# Fitting a minibinder to a bacterial macro domain

The binder in this study covers a mostly helical surface of a bacterial macro domain-containing protein, together with a neighboring loop and the start of the chain. Charged side chains lie among nonpolar ones across this patch.

The target sequence is MPIEFVTGDLFVNRVNADALAHGCNCAGSMGAGIAVGFKERYPGMFEEFRRRCKAKPAEFALGDVFLWREPGKPAVFNLGTQPSPGRGATYPVVETALNALRTAADQAGILTLAMPRIAAGYGGLSWKKVRVLIESAFVDWPGTLYVYEEFKAGE

The 93-residue minibinder starts as NDDDDAAAERRLLRAARRFVRGLVRYDANGDDETEEEAVRAEREFAAVLARAIRYRRRRAGSSSSVFSSASVDFAASVIDFKGDIRRSRRRRR

This is the structural model for those sequences.
Amino acid sequence: MPIEFVTGDLFVNRVNADALAHGCNCAGSMGAGIAVGFKERYPGMFEEFRRRCKAKPAEFALGDVFLWREPGKPAVFNLGTQPSPGRGATYPVVETALNALRTAADQAGILTLAMPRIAAGYGGLSWKKVRVLIESAFVDWPGTLYVYEEFKAGE
Amino acid sequence: NDDDDAAAERRLLRAARRFVRGLVRYDANGDDETEEEAVRAEREFAAVLARAIRYRRRRAGSSSSVFSSASVDFAASVIDFKGDIRRSRRRRR
């Protein structure tokens, strides 16, 4: 199955995905929600993400994907889904970012990805609609995308 | 045969993706051009879907699936997506 919906803790990574992905603001912060977990686990990634967001001209913007790799941990794809923390995601930007994610994973030789819900929640987009965009991008992907729809501590 | 199954599946996915793209562009812009593009993509998707359903009926034995479950699920999701986009645009306008 190219897309599998799972329950668990993304960072436990029980499915042993080669890479994680998540939605990011383009303002250079990882201060709330699941983003805190990424910053804590990948502080070097956070510094490079912030540098790219703050660069003039910006080196990480809406619809972009930034891949981070380091030894002994899953790689991380950072997707530019919103201009600022907590709001401003749009379906065209999410579609662009998801297509870019698939392309970047293919170029990196990565065939297993795991990601949480992206762009949804209070003030965000409808998860039902974002899920269709995920399907559109990955329905015929030769790898497997694990989508963590629901959180469950410890797995 | 399996090559014909794969070709039918590819046509269905291509039409479904074109329709999603048209709906997303219409949602973003809301002008006559993007609306007409979305309507054309819808008509193509409907025609391709009808052909895919007929092909599956003629092709499928009692135990075989012609298309992947992911492709069938995606095609169904696209129909729901159209309704959600049109409702969202009406509320914003």

The binder's helix 1 runs past target residues Y91, P92, E95, S136, V139 and D140, while helix 3 follows the stretch from K128 to V139 and reaches P2. Every structure and binding outcome here is computed, not measured. Each variant is built on, and compared with, the best design so far, called the working design.

## A28S

What does adding a hydroxyl to this helix 1 alanine do? Predicted affinity falls sharply. A28 only grazes the target's P92, whereas serine rests against it. A proline ring offers a hydroxyl no hydrogen-bond partner, so the closer contact may come at the cost of shielding a polar group from water.

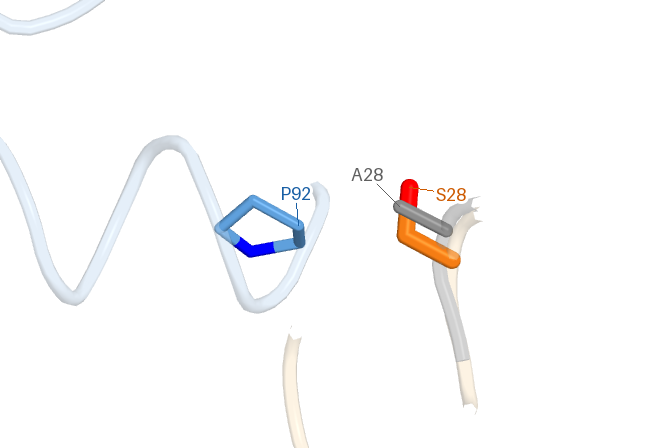
A28S beside target P92, with the old side chain in gray, the new one in orange and target residues in blue. Here and below, any dashes link polar atoms that lie close in one sampled model; the text follows the consensus of the predictions, so the two can differ.

## A70R

How does a long, charged side chain fare at position 70 of helix 3? The mutation is predicted to diminish binding. Alanine sits against the target's P2, but arginine lies against M1 instead. Binder L13 and D84 also lose packing on target D140 and K129, suggesting a disturbance beyond the mutated site.

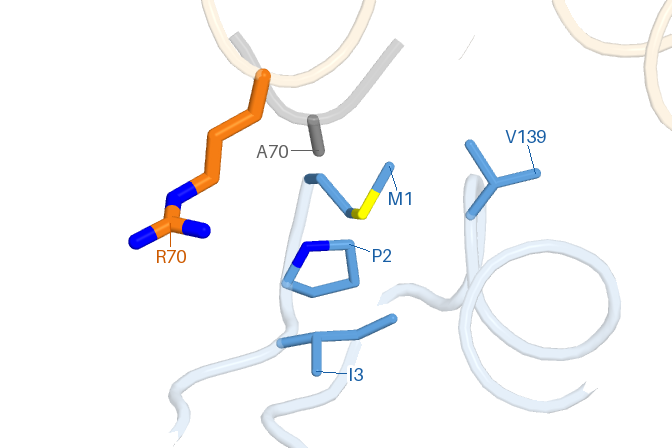
A70R with target M1, P2, I3 and V139.

## V24R

Can arginine replace a valine in helix 1? Predicted affinity decreases steeply. V24 nestles against the target's Y91 and P92, and the variant has no reliable bound arrangement. Those two rings probably suit a compact, nonpolar partner better than a long, charged one.

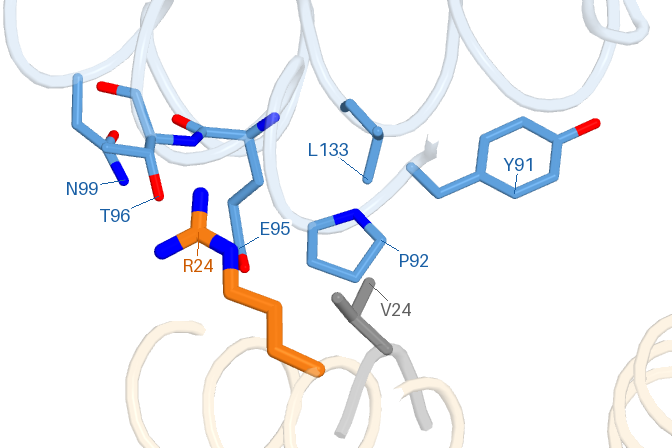
V24R laid onto the earlier design's pose, near target Y91, P92, E95 and L133.

## F74E

What follows when an aromatic ring in helix 3 becomes an acid? The swap is computed to be highly unfavorable. F74 lies across the target's E135, S136 and V139, and with glutamate no pose can be trusted. The mutation removes a broad nonpolar surface and would put a negative charge near E135, either of which could explain the result.

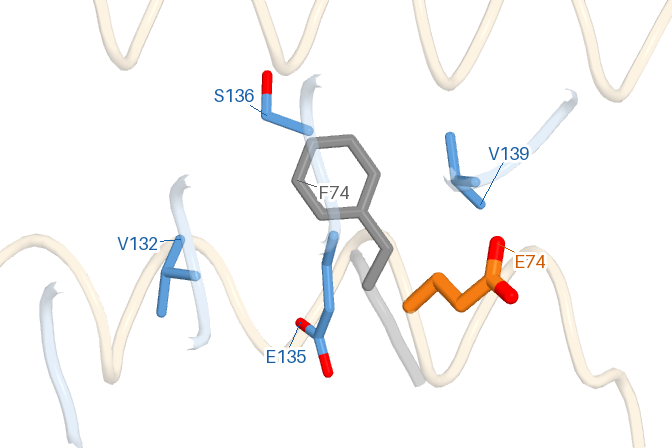
F74E laid onto the earlier design's pose, with target V132, E135, S136 and V139.

## R17V

Will valine serve in place of this helix 1 arginine? Predicted affinity decreases. R17 forms a salt bridge with the target's D140 and a hydrogen bond to the backbone of S136, despite sitting near the positive R102. Valine can only lean on S136. Binder V20 gains packing, but the lost polar links, along with lost contacts at L13, A70 and F74, seem to matter more.

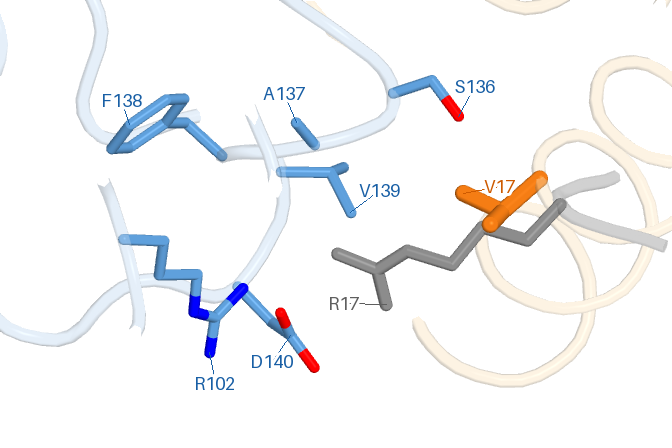
R17V among target R102, S136, V139 and D140.

## V24H+S88R

What about histidine in helix 1 paired with arginine in helix 3? Together they are predicted to diminish binding greatly. V24 covers target Y91 and P92, and S88 hydrogen-bonds to target K129, but the variant's placement is uncertain. Histidine might crowd the rings and arginine might repel the lysine, though this variant cannot separate the two.

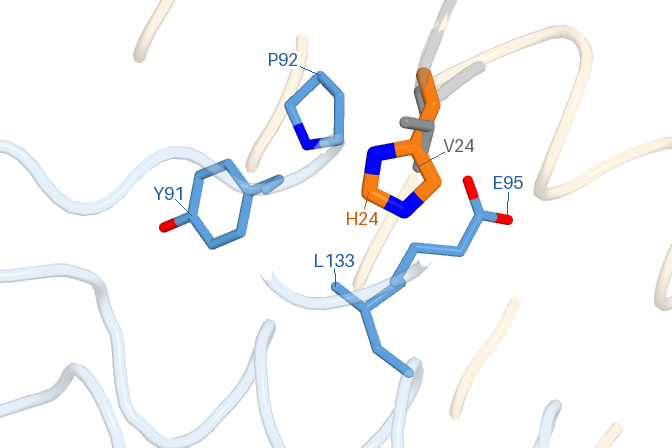
V24H laid onto the earlier design's pose, near target Y91, P92, E95 and L133.

## F74I+F81Y

Can two helix 3 phenylalanines become isoleucine and tyrosine? Predicted affinity falls a long way. F74 rests on the target's E135, S136 and V139, and F81 on K129 and V132, while the variant finds no convincing pose. Isoleucine gives up a flat ring and tyrosine adds a polar tip, and either or both could be responsible.

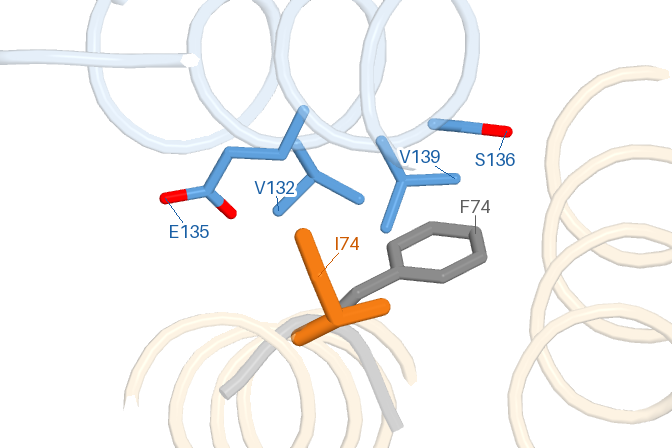
F74I with target V132, E135, S136 and V139.

## L23A

Does trimming a helix 1 leucine matter? Predicted affinity is essentially unchanged, and the working design keeps L23. Neither side chain touches the target consistently, which probably explains the tolerance. Binder D84 loses its packing on target K129 at no evident cost.

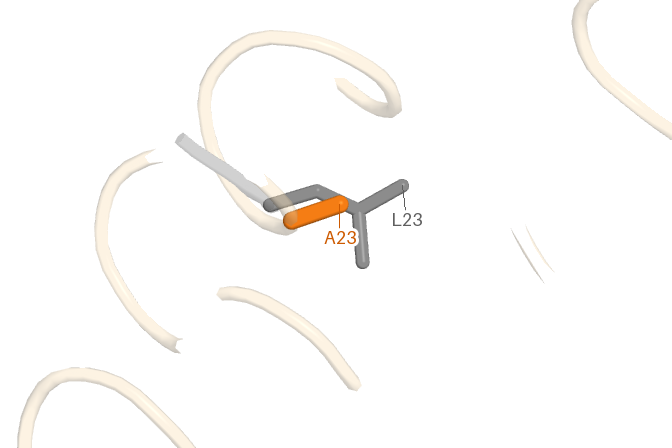
L23A, with no target residue close enough to be drawn.

## F81L

How does leucine compare with phenylalanine at position 81? Predicted affinity holds about level, so F81 stays. Leucine covers the same target residues, K129 and V132, suggesting that an aromatic ring is optional here. Elsewhere, binder D27 gains a salt bridge with K129, while S88 loses its hydrogen bond to that lysine and V24 slips off P92.

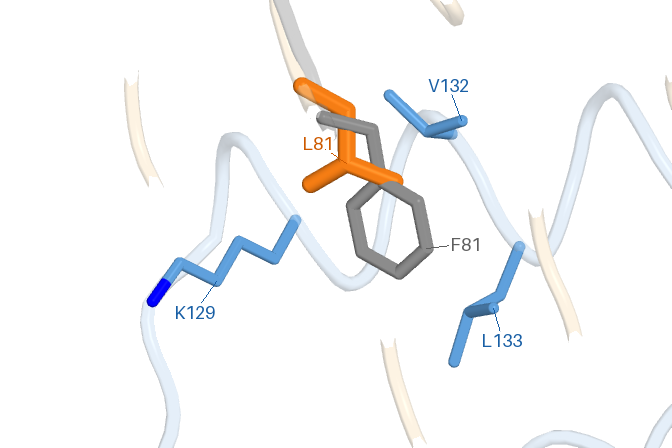
F81L against target K129, V132 and L133.

## D73R

What does reversing a charge in helix 3 do? Predicted affinity rises, and D73R enters the working design. The aspartate only brushes the target's E135, and the arginine only brushes M1, so direct contacts do not explain the gain. One possibility is that it helps to remove a negative charge from the neighborhood of E135.

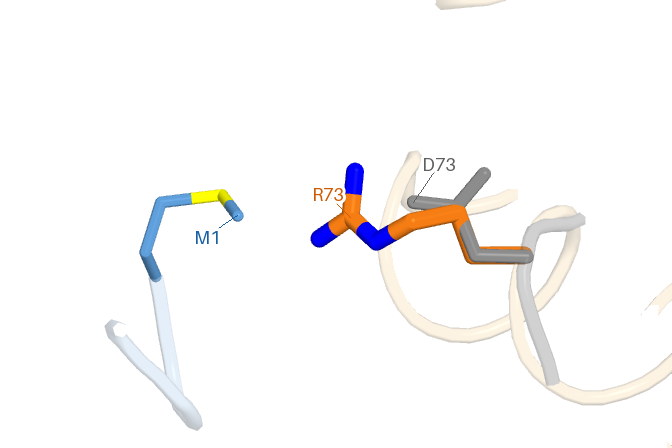
D73R near target M1.

## V20L

Does one more carbon at position 20 of helix 1 make a difference? There is little change in predicted affinity, and the mutation is not kept. Valine skims the target's E95, V132, L133 and S136, whereas leucine settles onto the nonpolar V132 and L133. Binder S77 also gains contact with V132, while D84 loses packing on K128. The extra nonpolar contact brings no clear computed benefit.

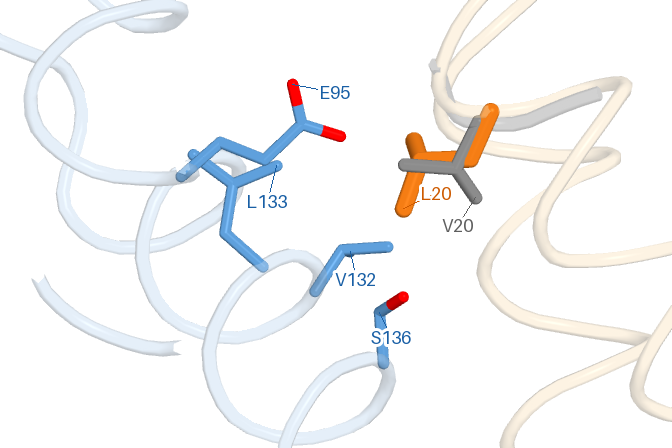
V20L facing target E95, V132, L133 and S136.

## F81I

Does isoleucine behave like leucine at position 81? This mutation is computed to be unfavorable. It still touches the target's K129 and V132, and the variant even gains a salt bridge from binder D27 to K129, though D84 loses packing on K128. The contacts give no clear reason. Isoleucine branches close to the backbone, which may suit this helix or surface less well than leucine or phenylalanine does.

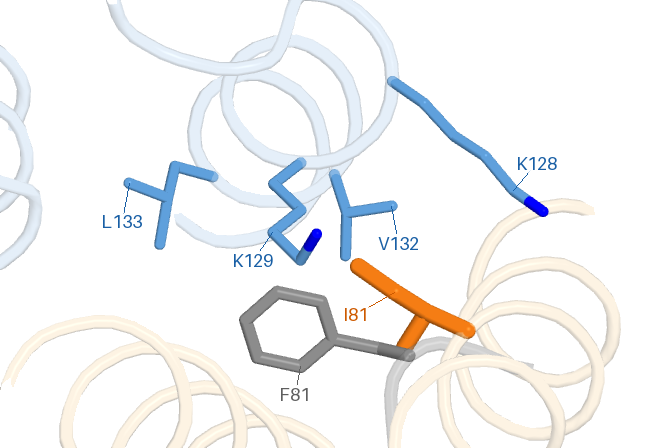
F81I with target K128, K129, V132 and L133.

## F81Q

And glutamine at the same position? Predicted affinity decreases dramatically. The packing of F81 on target K129 and V132 gives way to a complex with no dependable pose. Glutamine is close to leucine in size, so its polar amide is the likely problem against a valine and the carbon stem of a lysine.

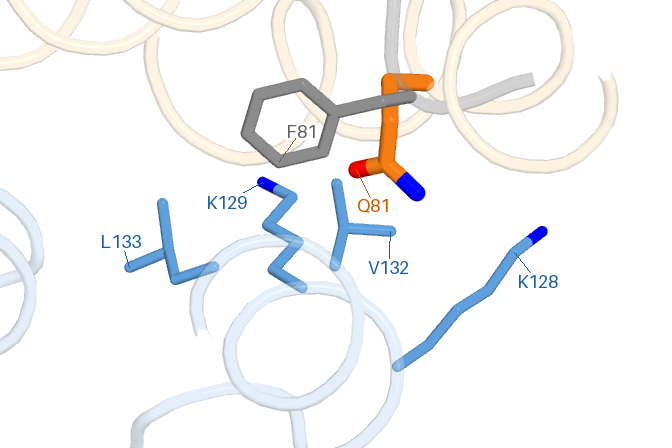
F81Q with target K128, K129, V132 and L133.

## R17N

How does a short amide fare at position 17? It is predicted to diminish binding severely. Asparagine hydrogen-bonds to the target's S136 but has no counterpart to arginine's salt bridge with D140, and binder L13 loses its contact with D140 too. A new salt bridge from binder R73 to E135 comes with a like charge nearby at target R131. Like valine, asparagine may be too short to reach D140, although that does not explain why it fares worse.

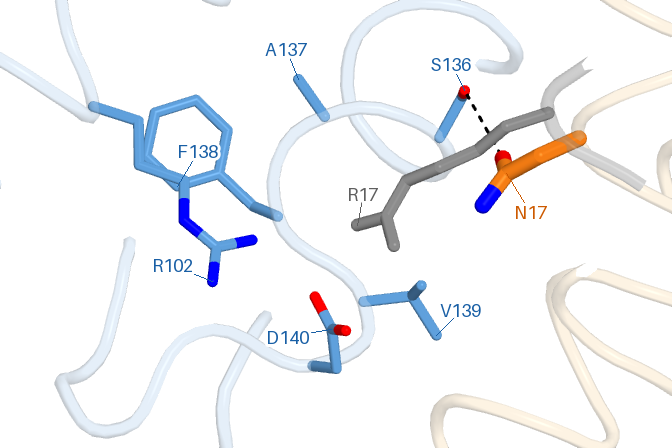
R17N among target R102, S136, V139 and D140.

## F74N+F81D

What happens when positions 74 and 81 both turn small and polar? The pair is computed to be very unfavorable. The phenylalanines cover a strip of the target from K129 to V139, and without them the binder cannot be placed with confidence. The individual costs are unknown, but the result agrees with F74E and F81Q in pointing to a need for nonpolar cover.

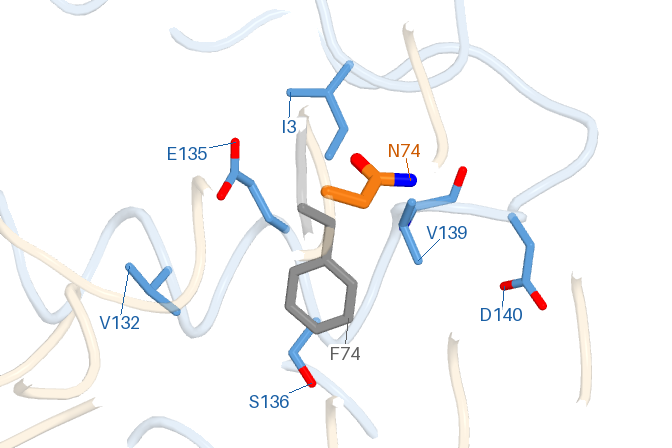
F74N laid onto the earlier design's pose, near target V132, E135, S136 and V139.

## R21S+D80E

What comes of shortening a helix 1 residue while lengthening an acid in helix 3? Predicted affinity increases, and both mutations join D73R in the working design. R21 forms a salt bridge with the target's E95 in the starting design but hardly touches it by this stage, and serine makes a hydrogen bond there. Meanwhile, D80's salt bridge with target K128 fades to a glancing contact with glutamate. The new hydrogen bond may help, but neither mutation is tested alone, so the credit belongs to the pair.

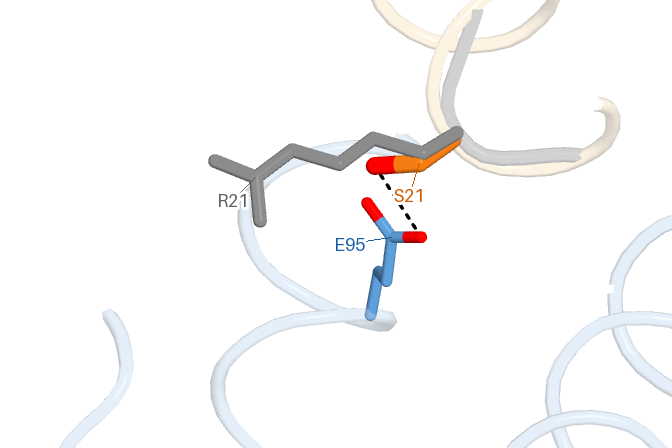
R21S beside target E95.

## A70L+S88W

How does helix 3 take two larger hydrophobic residues? Predicted affinity falls drastically. A70 touches the target's P2 and S88 hydrogen-bonds to K129, whereas the variant has no credible docking position. Tryptophan removes the serine hydroxyl and either new side chain might crowd the interface, but their effects cannot be told apart.

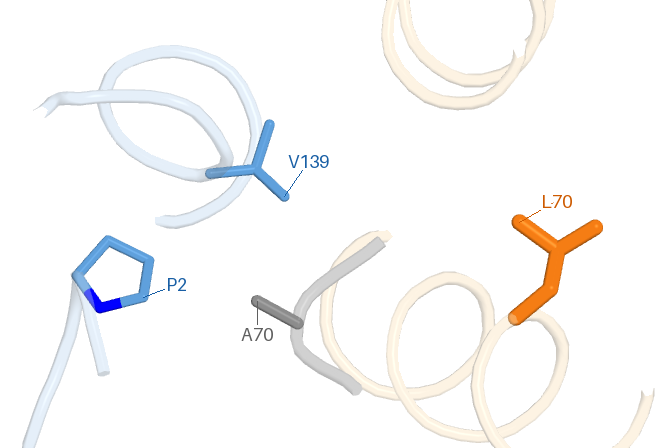
A70L laid onto the earlier design's pose, near target P2 and V139.

## R17Q+A70M

What about glutamine at position 17 with methionine at 70? Predicted affinity stays about the same, and neither mutation is adopted. Glutamine keeps the hydrogen bond to the target's S136 backbone and replaces the D140 salt bridge with a hydrogen bond, without putting a positive charge near R102. Methionine extends alanine's contact with P2 to target I3 and V139. Both could be harmless, or a gain from one could mask a loss from the other.

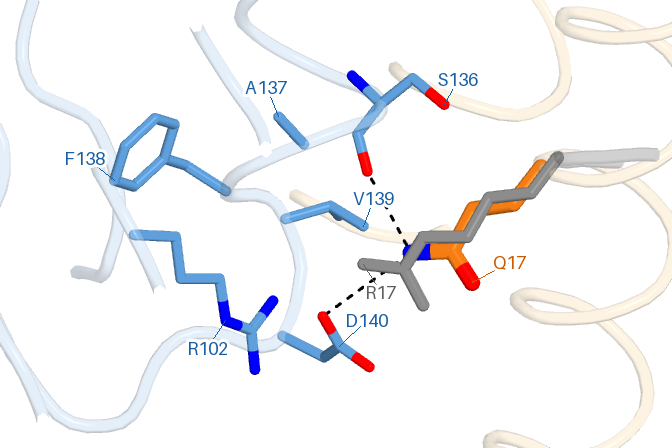
R17Q among target R102, S136, V139 and D140.

## The final design

The best design overall carries R21S+D73R+D80E. It is predicted to bind more strongly than the start, with a confidently modeled interface.

Its sequence is NDDDDAAAERRLLRAARRFVSGLVRYDANGDDETEEEAVRAEREFAAVLARAIRYRRRRAGSSSSVFSSASVRFAASVIEFKGDIRRSRRRRR

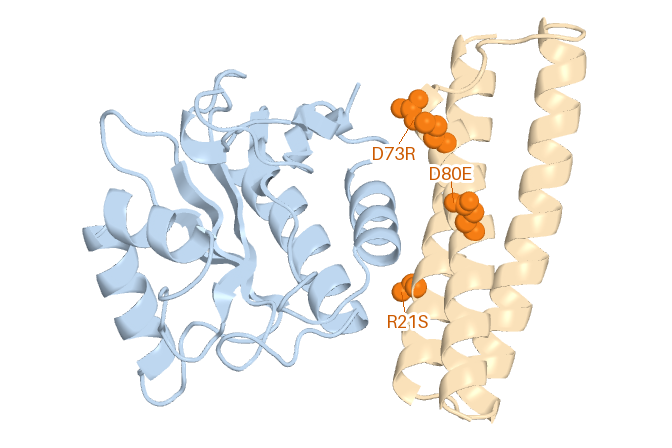
The final complex, with the target in pale blue, the binder in pale orange and side chains that differ from the start as orange spheres.

## What this target wants from a binder

The predictions favor nonpolar cover from helix 3. Binder F74 lies over target E135, S136 and V139, and no variant replacing it holds up, though only glutamate is tested alone. At position 81, over K129 and V132, phenylalanine and leucine do about equally well, isoleucine does worse and glutamine far worse.

On helix 1, the models prefer compact, nonpolar residues against target Y91 and P92, namely valine at 24 and alanine at 28. Position 17 appears to need a long hydrogen-bond donor that reaches both the S136 backbone and D140. Arginine does this, as does glutamine in a variant that also carries A70M.

The final model also retains binder L13 against target V139 and D140, A70 against P2, and polar links from S77 to E135, D84 to K128 and S88 to K129, though their separate importance is largely untested. The predicted gains come from arginine at 73 and from serine at 21 combined with glutamate at 80, all positions that start out charged.

The predictions argue against an acid at 74, glutamine at 81, arginine at 24 or 70, serine at 28 and short side chains at 17. They also caution against chasing contact for its own sake, since V20L packs more closely without a clear computed benefit.